# Editing a minibinder against RimI

The target is the ribosomal protein S18 acetylase RimI from Roseobacteraceae.

Target sequence: MSSLQILPASAACPADIDDMLKRSCARLLCADYPPDLLRAVLPVLGRARPELLSAAEYFVAVRAGRVVGAGGWSRETPFGRPGVAGLGHIRHVAVCPDHQRQGIGRALFGRIEATGQAAGVRSFLCLSTRNAVRFYGAMGFAAQGEVELHLGPGVYFPAVQMKREM

Starting binder sequence: MNLSNYKEKFTLYSIEKEEEDEDGVEILYVIFKHKETGEKIKAKVKYKKGELEVEPKDGKADEETVEEFKKIVKKHAELLMSAF

A model of the two together, with the target as the first chain:
């Protein structure tokens, strides 16, 4: 297999990132969420937020010139709040459905962990989709409880808040 | 039903809006949703100097339910409140 590179998201075309996110959302969530809900959230979950695309801590995984994953972290909460000192928030982690089980998620998290630790992060919170709870568990996160995310007018998306100590 | 295994009856459903207060009080307006019935209860959440208040709006919530809302907010506090 070609080598996997983890690069800042700014190194990739935004359209390539969005295409990967869209495919990941459409293909990987269908077993765990109702079809009507997935159709409603795809415009949101299938697109990288503009602030992430320019953030120093949002990364892409690239193999053979293709974006095969994305993910990062921020001090601000996913709701735009300042956050708590020493706490990092996992942001929009996804892997191309055609490249599953190739260590891409682990490689992305390795970079997230290293850059977070260098920035003084002592723990991470994530808002995990149901299908990703096992992945985050393997990365050392523990579930804390369910929340519903308000992703648009009348659109509420069930997720699991999880936390990892460093 | 084994109530010892039945944790919260509600989940944190959404954050409607937030307010800033000059006295360092964080104020959030949130909705709690009952897991079984789907009933939604709006509440005002205030946090200052380690004290948490939850005031249900417009609807009745007994003391037990208010205490459950406080537990839910505390569980998610690091997500919700910057000063927590």
């Amino acid at each position: 297999m070609s080598s996997l590179q983890i690069l800042p998201a700014s190194a990739a075309c935004p359209a390539d990132i969005d295409d990967m996110l869209k495919r990941s959302c459409a293909r990987l969530l269908c077993a765990d969420y109702p079809p009507d809900l997935l159709r409603a959230v795809l415009p949101v979950l299938g697109r990288a937020r503009p602030e992430l695309l320019s953030a120093a801590e949002y990364f892409v995984a690239v193999r053979a010139g293709r974006v095969v994953g994305a993910g990062g972290w921020s001090r601000e909460t996913p709701f735009g709040r300042p956050g708590v000192a020493g706490l990092g928030h996992i942001r929009h982690v996804a892997v191309c459905p055609d490249h599953q089980r190739q260590g891409i998620g682990r490689a992305l998290f390795g970079r997230i962990e290293a850059t977070g630790q260098a920035a003084g992060v002592r723990s991470f919170l994530c808002l995990s989709t149901r299908n990703a709870v096992r992945f985050y568990g393997a990365m050392g996160f523990a579930a804390q409880g369910e929340v519903e995310l308000h992703l648009g007018p009348g659109v509420y998306f069930p997720a699991v808040q999880m936390k990892r100590e460093m | 039903m084994n109530l010892s295994n039945y944790k919260e009856k509600f989940t944190l459903y959404s954050i409607e809006k937030e307010e800033e207060d000059e006295d360092g009080v964080e104020i959030l307006y949130v909705i709690f949703k009952h897991k079984e019935t789907g009933e939604k209860i709006k509440a005002k959440v205030k946090y200052k100097k380690g004290e948490l208040e939850v005031e249900p709006k417009d609807g009745k919530a007994d003391e037990e339910t208010v205490e459950e809302f406080k537990k839910i907010v505390k569980k998610h506090a690091e997500l919700l409140m910057s000063a927590f």

All structures here are predicted, and every outcome comes from comparing those predictions rather than from measurement.

## 1. What does K33->N + E78->W do to the binder?

Binder K33 lies in the second strand and E78 in the helix. Their contacts are unknown because the starting design has no reliable placement on the target. The pair is computed to be unfavorable. Placement stays uncertain, and the start remains the running best.

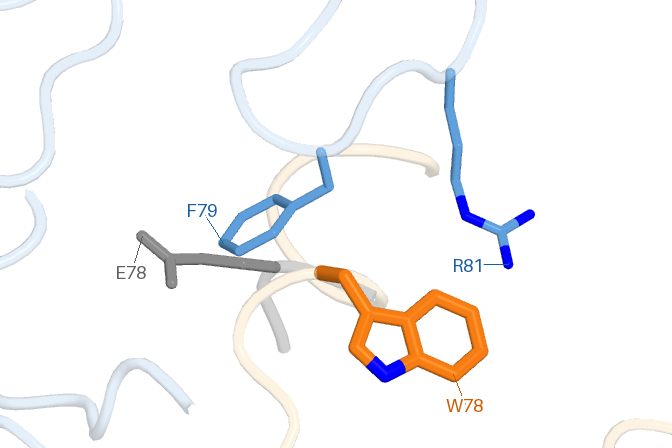
E78->W is shown with the old binder overlaid on the new pose, the old side chain gray, the new one orange, and target F79 and R81 blue. Only one of the repeated predictions is pictured each time, with dashes for its possible hydrogen bonds; the text follows the consensus of the predictions, so the two can differ.

## 2. How does K33->R + E78->Y fare?

Here the binder keeps its positive charge at 33 and takes a different aromatic ring at 78. This too is computed to be unfavorable, with no dependable pose to explain why.

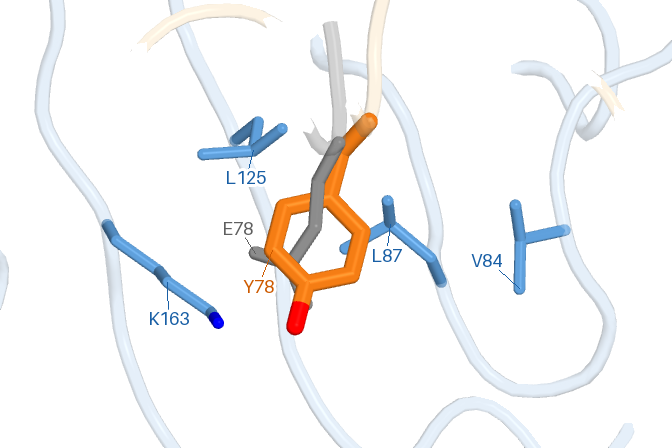
E78->Y appears with target V84, L87, L125 and K163.

## 3. What follows from S14->I + L79->N?

The binder's first strand gains a hydrophobic side chain while its helix loses one, both at positions without known contacts. The computed effect is roughly neutral. Docking remains unresolved, and neither edit is kept.

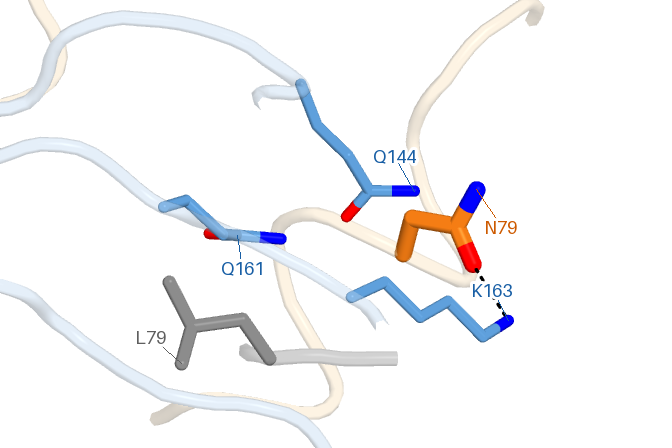
L79->N appears with target Q144, Q161 and K163, the old binder overlaid on the new pose.

## 4. What about H76->F + L79->F?

Two binder helix residues with no established partners become phenylalanine. The result is computed to be unfavorable, and the pose is too uncertain to suggest a cause.

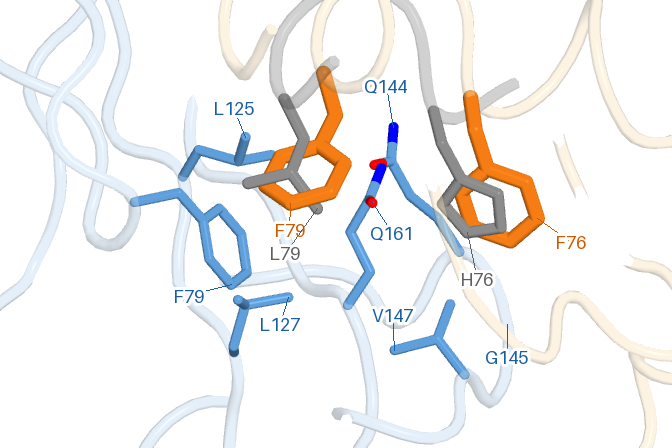
H76->F + L79->F is shown among target F79, L125, L127, V147 and Q161.

## 5. How does E78->M + M81->R compare?

The helix of the still unplaced binder loses an acid and gains a base. These edits are computed to be unfavorable, again without trustworthy contacts to interpret.

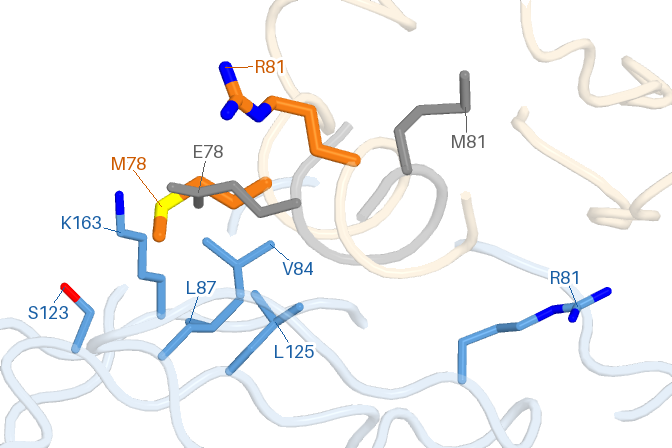
E78->M + M81->R appears with target R81, V84, L87, L125 and K163.

## 6. What happens with E78->D + A83->Q?

In the same helix, the acid at 78 shortens by one carbon and A83 becomes a longer, polar residue. Neither old residue has known contacts. The pair is computed to be strongly favorable and becomes the running best.

The binder now has a defined pose. Its D78 rests against target L125 and K163, forms a salt bridge with that lysine, and hydrogen-bonds to target Q144. Binder Q83 makes a backbone hydrogen bond with target R81. The shorter acid may hold its charge at a better distance from its partners, though the trial cannot divide credit between the edits.

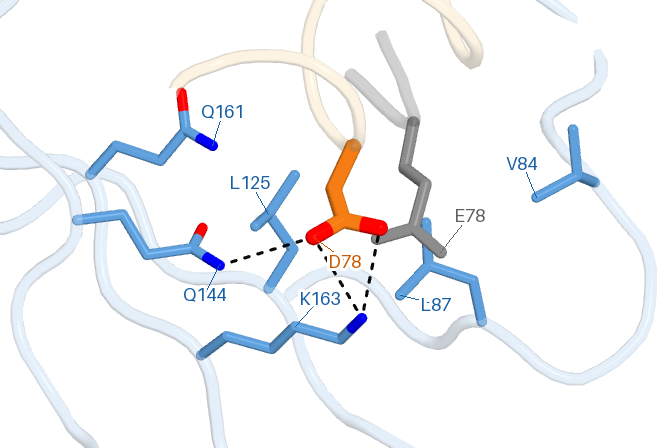
E78->D is shown with target L125, Q144, Q161 and K163.

## 7. What does K75->N + H76->R change?

In the binder helix, K75 only grazes target Q144, G145 and Q161. Binder H76 lies against target G145, E146 and Q161, hydrogen-bonding to Q161 and the E146 backbone. The combination is computed to be unfavorable.

Binder R76 keeps the bond to E146 but loses the one to Q161, although N75 gains a backbone bond there. Binder L79 also loses contact with target Q161. The longer arginine may disturb the helix's seating, which new contacts from binder Y6, T11 and L12 apparently do not offset.

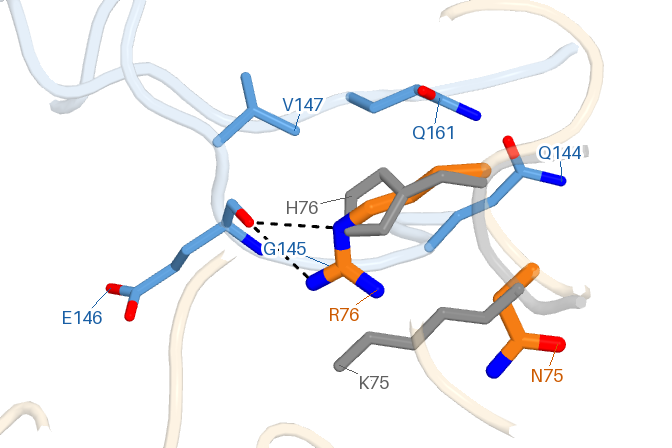
K75->N + H76->R appears beside target Q144, G145, E146, V147 and Q161.

## 8. Where does Y13->A + S82->R lead?

Binder Y13, in the first strand, leans on target E148 and Y156. In the binder helix, S82 skims target T77, R81, G83 and H89. The edits are computed to be unfavorable.

Binder A13 retains only the Y156 contact, and R82 meets target P82. Binder D78 and L79 lose their packing against target K163 and Q161, respectively. The cost could arise in the strand, the helix or both.

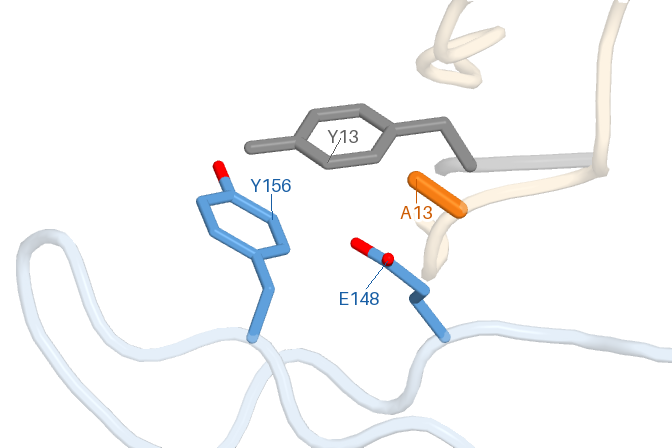
Y13->A is drawn with target E148 and Y156.

## 9. What is the effect of K33->Y + M81->F?

Binder K33 forms a salt bridge with target E148, while M81 in the binder helix brushes target V84. This trial is computed to be highly unfavorable, and the defined pose is lost. Tyrosine cannot replace the charge pairing, a plausible cause, although the added phenylalanine may also contribute.

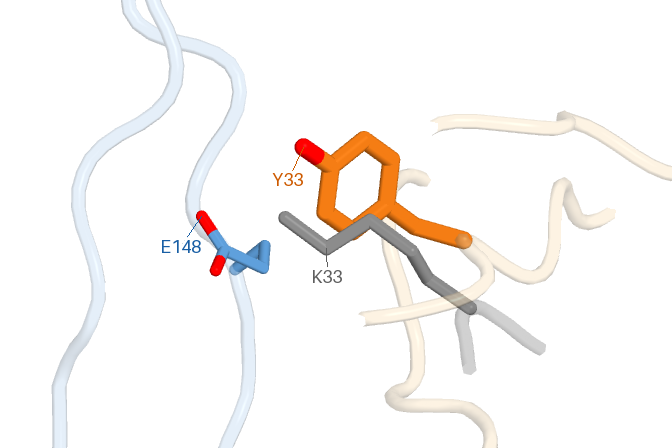
K33->Y is shown beside target E148.

## 10. How does the design respond to H76->Y + S82->T?

Binder H76 hydrogen-bonds to target E146 and Q161, whereas binder S82 makes only glancing contact. Enlarging both is computed to be strongly unfavorable. No reliable placement survives, perhaps because tyrosine cannot reproduce histidine's compact bonding geometry or because branched threonine suits the helix poorly.

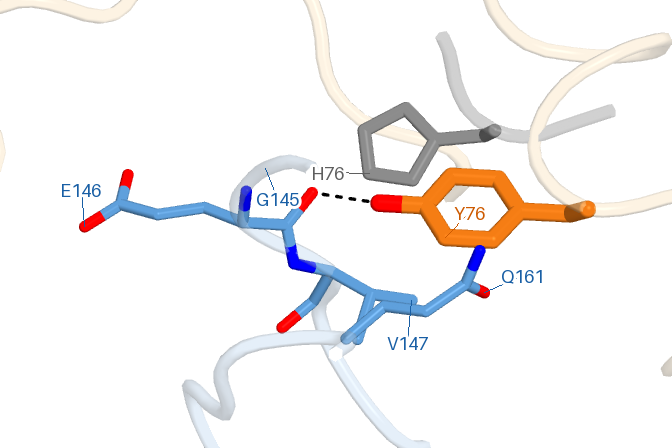
H76->Y appears with target G145, E146, V147 and Q161.

## 11. What comes of L3->E + K49->N?

Both residues sit in binder loops and have no consistent target contact. The change is computed to be about neutral and is not carried forward. The new residues also make no lasting contact, which probably explains the indifference.

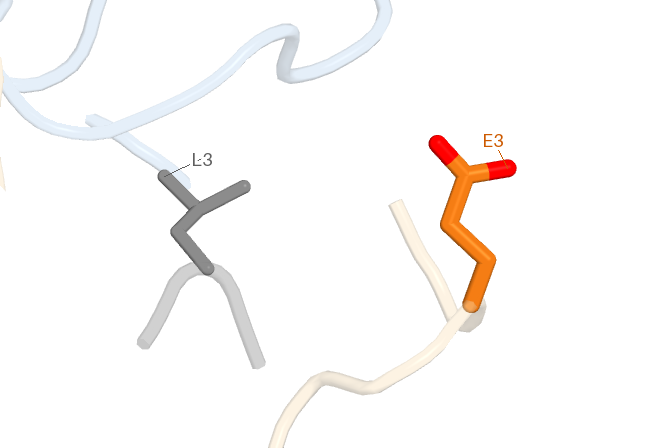
L3->E is shown with the old binder overlaid on the new pose and no target residue near enough to draw.

## 12. How does D78->T + F84->D play out?

Binder D78 engages target L125, Q144 and K163. F84, in the binder's terminal loop, makes a backbone hydrogen bond with target R81. Replacing them is computed to be very unfavorable, leaving the pose unresolved. Threonine cannot form the salt bridge to K163, which may be the cause, but the effect of D84 is not isolated.

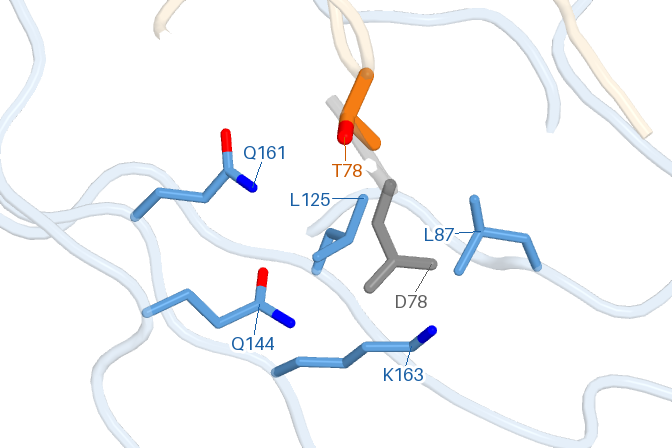
D78->T is drawn among target L87, L125, Q144, Q161 and K163.

## 13. What does T11->V + Y13->S do?

In the binder's first strand, T11 hydrogen-bonds to the backbone of target E146, and Y13 contacts target E148 and Y156. Together the edits are computed to be strongly favorable, and both join the running best.

Binder V11 now nestles against target E146 and V147, while S13 touches and hydrogen-bonds to target E148. Elsewhere, binder K33 adds packing against target E148, binder K35 forms a salt bridge with target E146, and binder Q83 hydrogen-bonds to target T77. A close approach of like charges, binder K17 and target R81, disappears.

Valine suits a strand, and serine offers a hydroxyl that the alanine of trial 8 lacks. They may seat this strand better, though neither is tested alone.

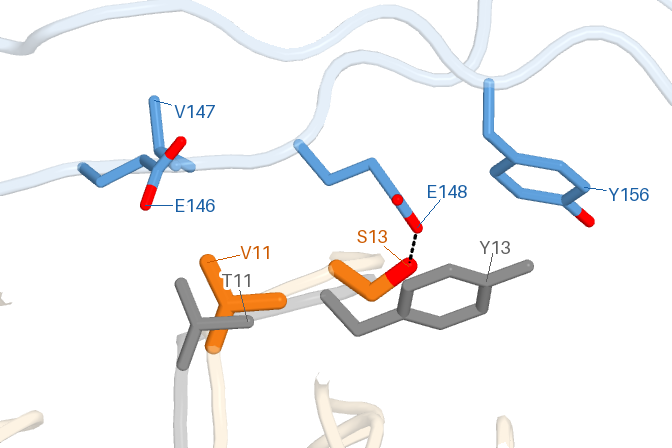
T11->V + Y13->S appears with target E146, V147, E148 and Y156.

## 14. What results from L79->A + Q83->V?

From the binder helix, L79 presses against target L125, L127 and Q161. Binder Q83 touches target F79 and hydrogen-bonds with target T77 and R81. The outcome is computed to be highly unfavorable, with no dependable pose. Alanine probably leaves the hydrophobic patch underfilled, and valine has no side-chain hydrogen bond to offer. Either loss could matter.

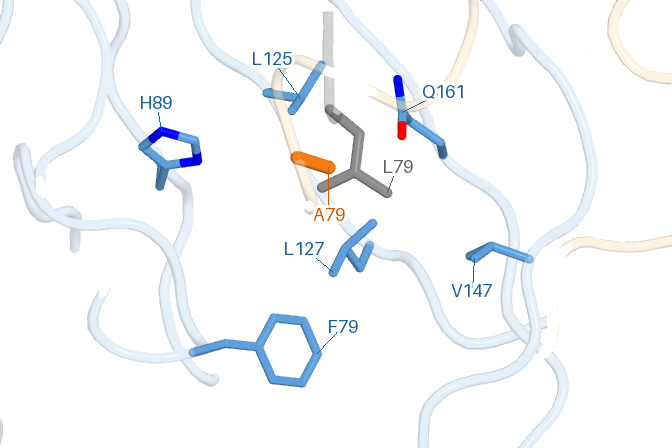
L79->A is shown among target F79, H89, L125, L127, V147 and Q161.

## 15. How does H76->N + S82->Y fare?

Binder H76 now spans target G145, E146, V147 and Q161 with its hydrogen bonds intact. Binder S82 lightly touches the target loop around R81, plus target L87 and H89. The pair is computed to be strongly unfavorable, and placement becomes uncertain. Asparagine may lack the reach and packing surface of histidine, while tyrosine may crowd the loop.

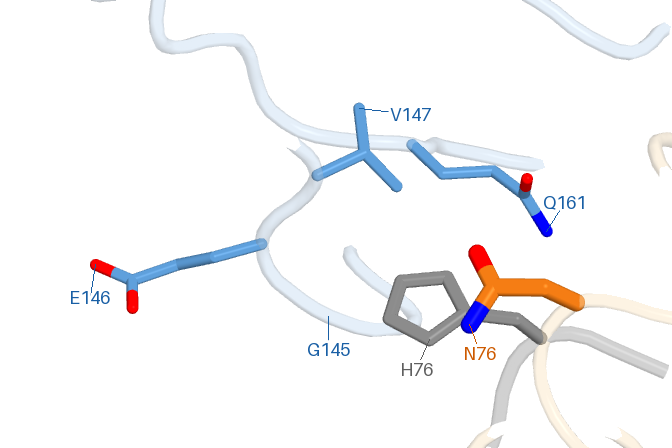
H76->N appears beside target G145, E146, V147 and Q161.

## What the predictions favor

The best design overall comes from trial 13 and carries T11->V + Y13->S + E78->D + A83->Q. It is computed to be far more favorable than the start, with a confidently predicted interface.

Final binder sequence: MNLSNYKEKFVLSSIEKEEEDEDGVEILYVIFKHKETGEKIKAKVKYKKGELEVEPKDGKADEETVEEFKKIVKKHADLLMSQF

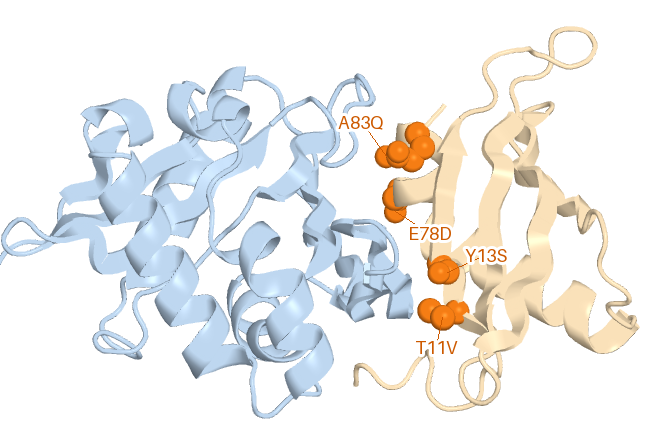
The final complex shows the target in pale blue and the binder in pale orange, with side chains that differ from the start as orange spheres.

Along the target strand from E146 to E148, the predictions favor a matching binder strand, with a compact hydrophobic residue at 11, a backbone hydrogen bond from L12, and a small hydroxyl side chain at 13. Binder lysines at 33 and 35 complement the target's glutamates.

In the binder helix, they favor histidine at 76 for target E146 and Q161, a short acid at 78 for target Q144 and K163, and leucine at 79 against target L125 and L127. Glutamine at 83 reaches target T77 and, with binder F84, holds target R81 through backbone hydrogen bonds.

The predictions argue against replacing binder H76, removing the charges at 33 or 78, trimming 79 while making 83 nonpolar, or enlarging S82. Because the edits come in pairs, each preference for a single position remains an inference.